# A minibinder for an actinomycete Nudix hydrolase domain

The target is a Nudix hydrolase domain-containing protein from Actinomycetes, and the sequence shown may be one domain of it. The binding site is a largely nonpolar patch formed by a helical stretch and the preceding loop.

Target sequence: MTANPATPRYKALVDVHTLLVRDGRLLLLRRANTGYADGSWQPPAGHLEAGESVLAAAAREVREEVGVRVDPAELRFGHVCHHRSEEGRIGFFFVARTWDGEPYNAEPHKHDAVAWFPLAALPSDTVAYCAAGVADSLAGVRFGLHGWPDGR

Starting minibinder, 81 residues: SEESEDRALARVVRMLAYVAFGNVEGLVDAIEIVLEEQGATEEILEIGIAHLEAFEKKHGSLGPAGERLLAELRRKLAEVR

The target's loop presents L119, A120, L122, P123, S124 and T126, and its helical stretch presents A128, A131, A132, V134, A135, D136, L138 and A139. The binder lays its first helix across this surface. All structures and binding effects described here are computational predictions, with no measurements behind them. Each variant is made from the best design so far and compared with it, and mutations are carried forward only where stated.

## The main face of helix 1

The first variant combines L9E and L16M. Binder L9 rests against target L119, A120 and L138, while binder L16 meets target L122, P123 and S124. The modelled interface deteriorates sharply, and the binder cannot be placed reliably. A charge among nonpolar residues is a plausible cause, although the methionine may contribute too.

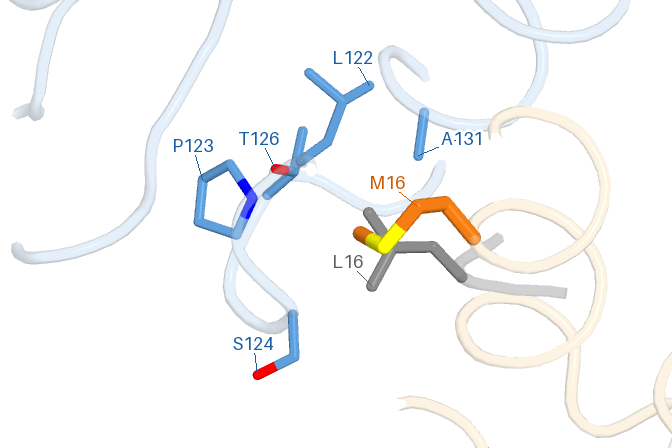
L16M near target L122, P123, S124 and A131, with the old side chain gray, the new one orange and target residues blue. In every panel, a dashed line is a polar contact in that particular model; only those that persist from model to model count as bonds in the text.

R14L and A17G alter the middle of the helix, where R14 forms a salt bridge with target D136 and A17 lies against target A131 and A132. The result is a large deterioration, with no dependable model of the complex. Leucine cannot pair with a carboxylate, and glycine gives up a methyl group and tends to loosen helices, so either could be responsible.

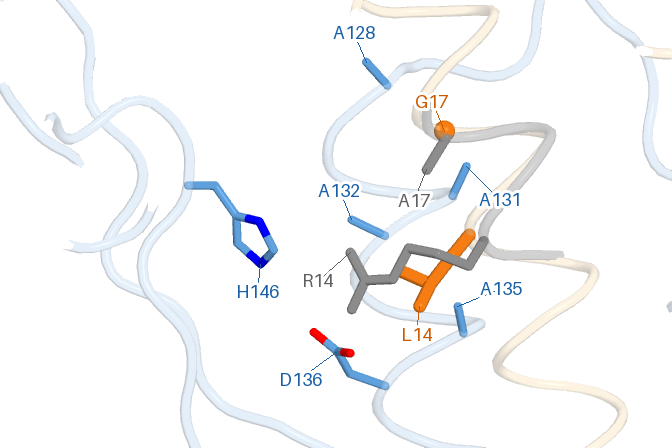
R14L and A17G, laid onto the earlier design's pose, near target A131, A132, A135 and D136.

D6I replaces an aspartate near the start of the helix that only grazes target L138. The modelled interface is essentially unchanged. Isoleucine makes the same glancing contact, so it probably sits too far out to bury much of its nonpolar surface.

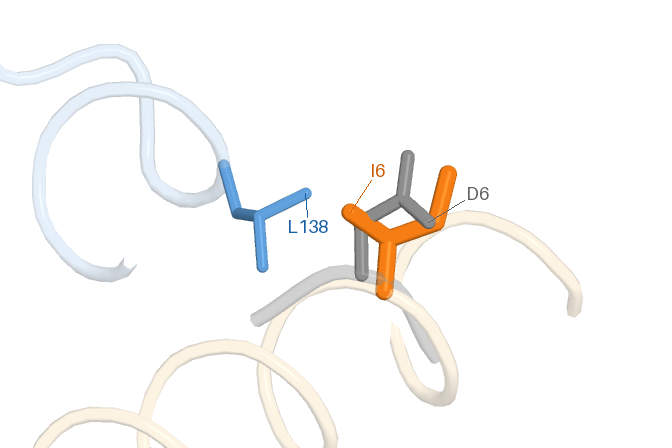
D6I beside target L138.

R14K with A17G changes the salt-bridge partner of target D136 and removes the methyl group beside target A131 and A132. The modelled interface deteriorates, and the binder's placement is uncertain. The loss is smaller than with R14L and the same glycine, which suggests that a positive charge at binder position 14 is useful. What loss remains could come from the lysine, the glycine or both.

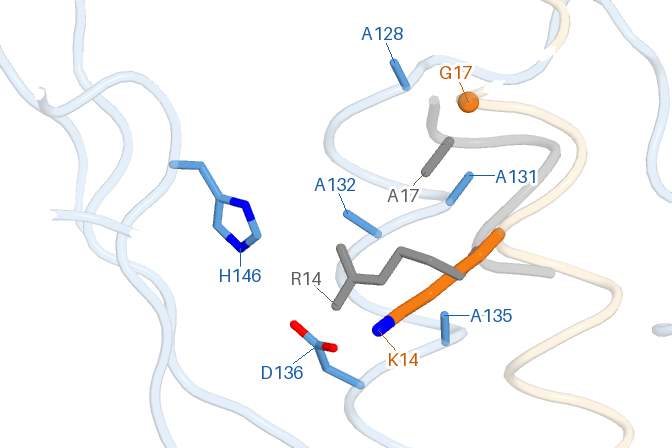
R14K and A17G near target A131, A132, A135 and D136.

## The ends and flank of helix 1

E2D and F21E lie at opposite ends of the helix. Binder E2 has no lasting contact with the target, whereas the ring of F21 covers target A128 and A132. The modelled interface holds steady. D2 also stays clear of the target, and E21 keeps the contact with target A128 but gives up A132. An aromatic ring appears to be dispensable at this edge of the site.

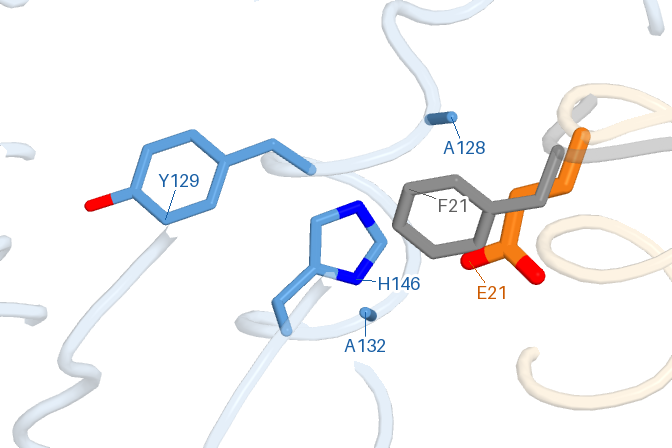
F21E near target A128, Y129, A132 and H146.

Another variant pairs V12I with F21E. Binder V12 only brushes target A120, and F21 again starts out against target A128 and A132. The modelled interface improves, and both mutations are carried forward in the new best design so far. I12 now sits against target A120, while E21 scarcely reaches target A128. Elsewhere, binder R14 gains a contact with target A132 and binder L16 loses one with target S124. Since F21E makes little difference alongside E2D, the likelier source of the gain is isoleucine's extra carbon closing a gap, though V12I is not tested alone.

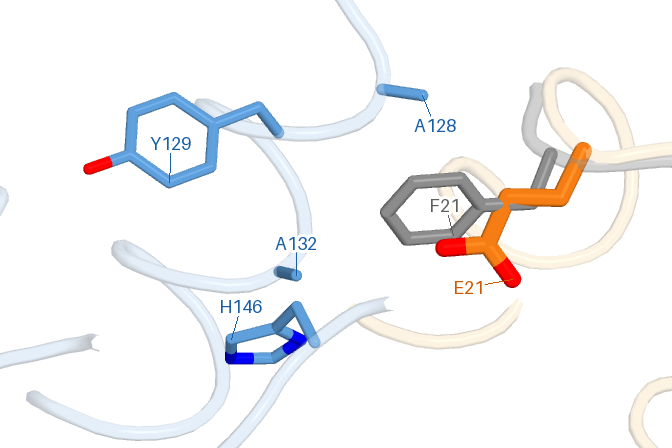
F21E in the variant that also carries V12I, with target A128, Y129, A132 and H146.

## Helix 1 between the target's loop and helix

L9V and R14T shorten two side chains. At this stage binder L9 contacts target L119 and A120, and R14 lies along target A132 and A135 while pairing with D136. The modelled interface deteriorates badly, leaving no trustworthy arrangement of the two chains. Valine has less reach than leucine, threonine has no charge, and both are less comfortable in a helix than the residues they replace. Their shares of the loss cannot be separated.

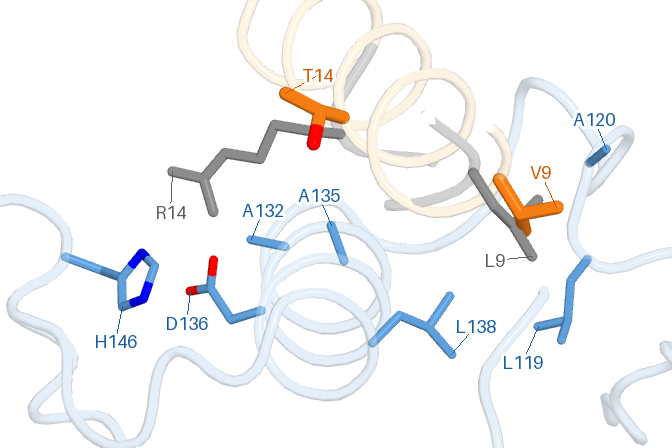
L9V and R14T near target L119, A120, A132, A135 and D136.

I12M changes only the isoleucine that rests on target A120. Here the modelled interface deteriorates. Methionine makes just a marginal contact with that alanine, much as the original valine does. Length alone does not seem to be enough, and the stiffer, branched isoleucine probably holds its bulk closer to the target's loop.

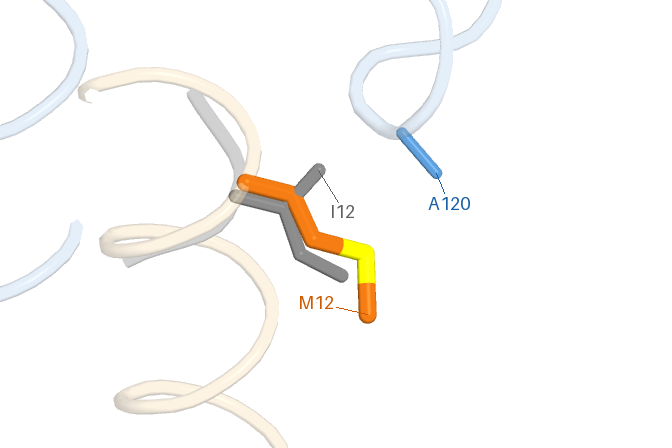
I12M beside target A120.

A10M and I12L come together, replacing an alanine tucked against target L138 and A139 and the isoleucine on target A120. A severe deterioration follows, and the predicted complex is too uncertain for its contacts to be read. Methionine may be too large for the space that alanine occupies. Leucine branches farther from the backbone than isoleucine and may also fit less well.

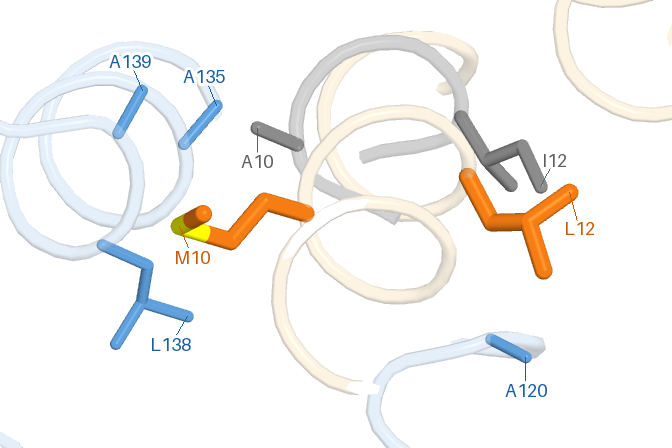
A10M and I12L near target A120, A135, L138 and A139.

L9E is now made alone, exchanging the leucine on target L119 and A120 for an acidic residue. The modelled interface deteriorates. E9 still reaches target L119 but loses A120, and binder L16 regains its contact with target S124. Glutamate's methylene groups can probably supply some packing, but its carboxylate is costly to pull out of water beside nonpolar side chains.

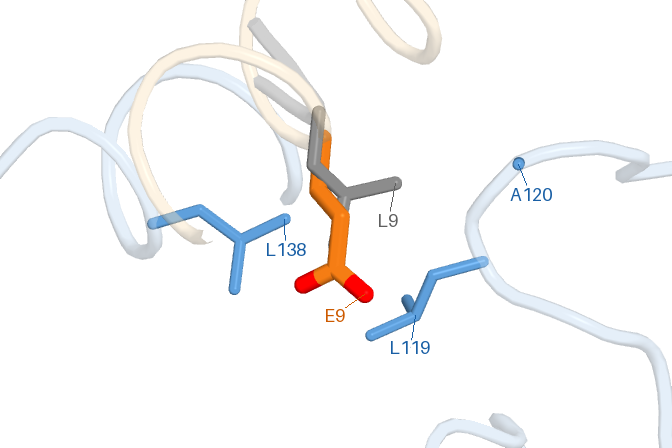
L9E near target L119, A120 and L138.

L16V trims a leucine whose one steady partner in the best design so far is target L122. The modelled interface improves greatly, and the mutation is carried forward. V16 keeps target L122 and adds A131, so it touches both the loop and the helical stretch, and binder V13 gains a contact with target L138. The more compact side chain may let the whole helix settle more snugly onto the site.

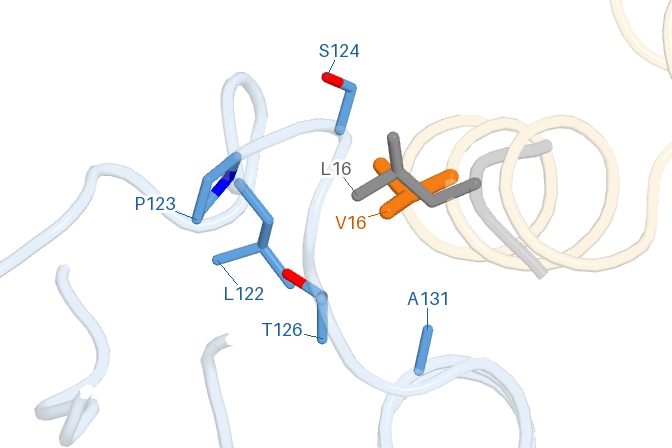
L16V near target L122, P123, S124, T126 and A131.

L9W and V16Y put aromatic rings in place of the leucine that now meets target L119, A120 and L138 and the valine between target L122 and A131. The modelled interface deteriorates steeply, and no reliable binding position emerges. Crowding is a reasonable explanation, since either ring could hold the helix away from the surface, but neither mutation is tested separately.

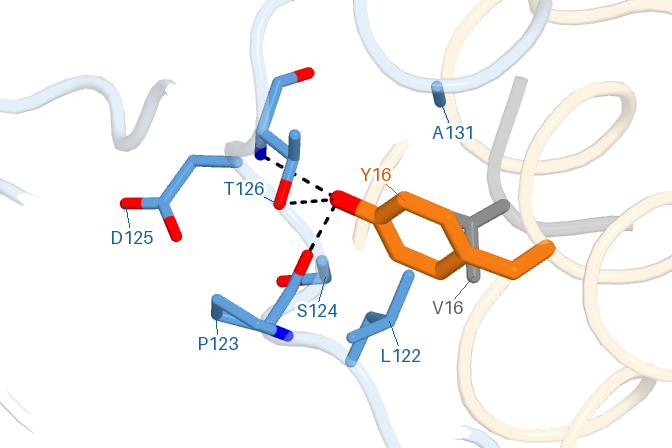
V16Y near target L122, P123, S124, D125, T126 and A131.

## Facing the target's helical stretch

A10L enlarges the binder alanine that sits against target L138 and A139. This single mutation causes a large deterioration of the modelled interface. Leucine touches the same two residues, but contacts shift along the helix. Binder L9 loses target L138, binder V16 loses target A131, and binder V13 trades target V134 for L119. The larger side chain seems to act as a wedge, keeping its own partners while displacing its neighbours.

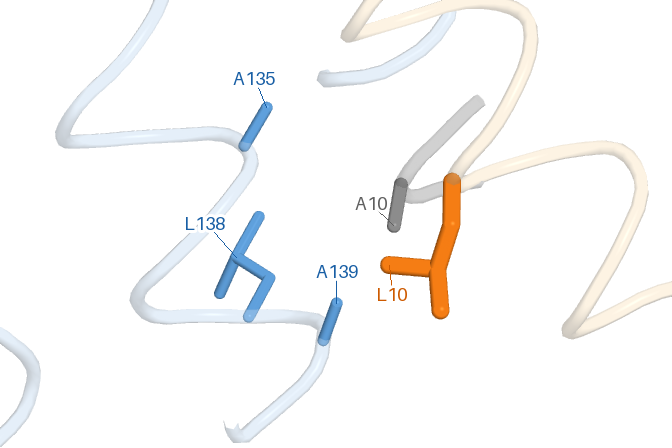
A10L near target A135, L138 and A139.

V13S and E21L change one central and one peripheral position. Binder V13 nestles among target V134, A135 and L138, and E21 only skims target A128. The modelled interface deteriorates heavily. S13 forms a hydrogen bond to the backbone of target A131 and retains A135, but no longer meets V134 or L138. Binder L21 leans on target A128, binder V16 picks up target S124, and binder L9 loses target L138. The new contacts probably fail to repay the loss of nonpolar packing at the centre, although a cost from E21L cannot be excluded.

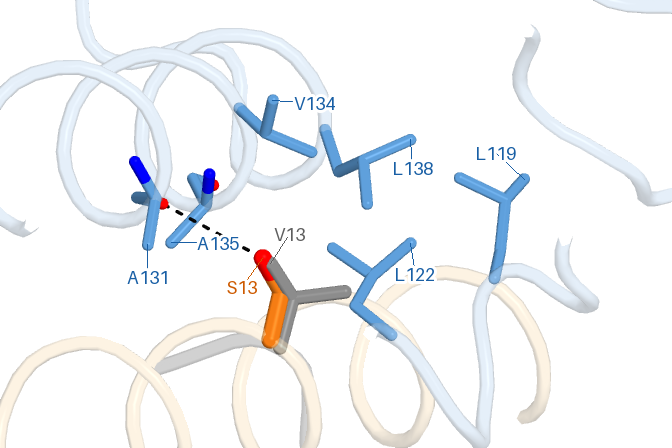
V13S near target L122, A131, V134, A135 and L138.

## The start of helix 1 and the edge of helix 3

E2D and D6I are combined at the binder's N-terminal end, where neither E2 nor D6 has a persistent target contact at this stage. The modelled interface improves, and both mutations join the best design so far. D2 remains away from the target and I6 lightly touches target L138, while the contact with target L122 passes from binder V16 to V13. These small shifts do not clearly explain the gain. Each mutation appears in an earlier variant with a neutral outcome, so the benefit may depend on their pairing or on the mutations adopted since.

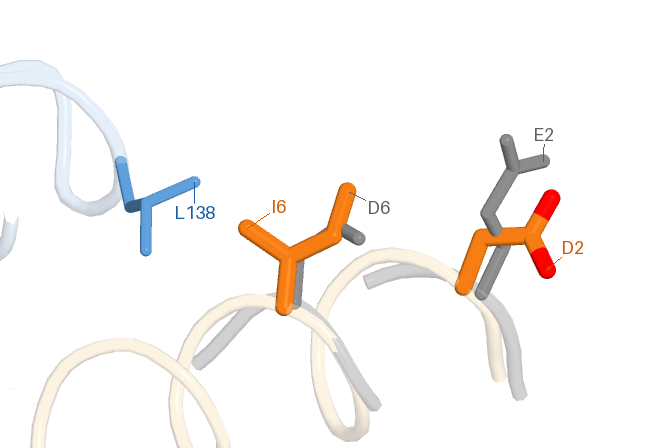
D6I and E2D, shown with target L138.

A10L is next paired with A54R. Binder A10 lies against target L138 and A139, and A54, on the third helix, just reaches target S124. The modelled interface deteriorates drastically, with no convincing placement of the binder. A10L alone causes a large loss in the preceding best design and could account for this one, so little can be concluded about the arginine.

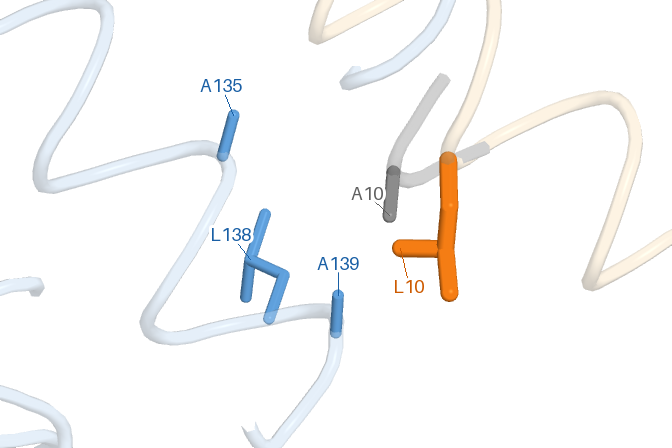
A10L in the variant that also carries A54R, with target A135, L138 and A139.

A54Q changes only that third-helix alanine at the fringe of target S124. There is no appreciable change in the modelled interface. Glutamine makes fuller contact with the serine, while binder V13 loses target L122. This rim position apparently has room for a longer polar side chain, but the added contact brings no net benefit, and alanine is retained.

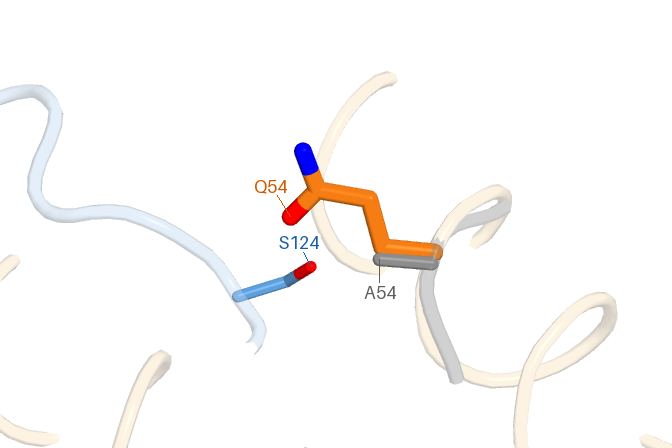
A54Q beside target S124.

## The centre of the patch

V13L adds a carbon to the binder valine surrounded by target L122, V134, A135 and L138. The modelled interface deteriorates by a wide margin. Leucine keeps all of those partners and also reaches target L119, and binder V16 regains target L122. However, binder A10 loses target L138 and binder R14 loses target A135. As at position 10, extra bulk may lift neighbouring residues off the target's helix, so a side chain can touch more of the target and still fit worse.

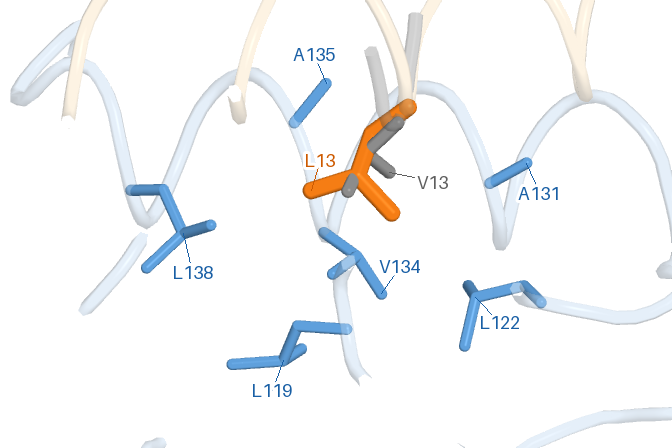
V13L near target L119, L122, V134, A135 and L138.

## The whole interface

The best design overall carries E2D, D6I, V12I, L16V and F21E. Its modelled interface is greatly improved over that of the starting design and is predicted with confidence.

Final sequence: SDESEIRALARIVRMVAYVAEGNVEGLVDAIEIVLEEQGATEEILEIGIAHLEAFEKKHGSLGPAGERLLAELRRKLAEVR

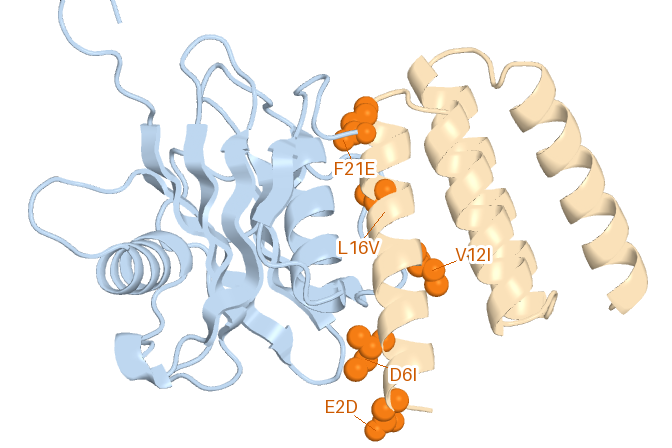
The whole final complex, with the target pale blue, the binder pale orange and the side chains that differ from the start as orange spheres.

The predictions favor a helix that lies close to this alanine-rich patch and presents small or medium nonpolar side chains. At the centre, they favor valine at binder position 13, against target L122, V134, A135 and L138, and valine over leucine at position 16, against target A131. Alanine suits position 10, next to target L138 and A139. Toward the target's loop, leucine is preferred at position 9 and isoleucine at position 12. Binder A17 and A20 complete the face against target A128, A131 and A132, though A17 is never varied alone and A20 is not varied at all.

The favored polar anchor is binder R14, which pairs with target D136 and lies along A132 and A135, with the caution that every replacement of it comes with a second mutation. The rim is more permissive. Binder position 21 accepts glutamate, position 54 accepts glutamine, and D2 with I6 helps for reasons the contacts leave open.

The predictions argue most directly against leucine at binder positions 10 and 13, glutamate at 9 and methionine at 12. Paired mutations also suggest avoiding serine at 13, an uncharged residue at 14, glycine at 17 and large aromatic rings at 9 or 16. On this surface, the models favor side chains sized to let the whole helix sit close.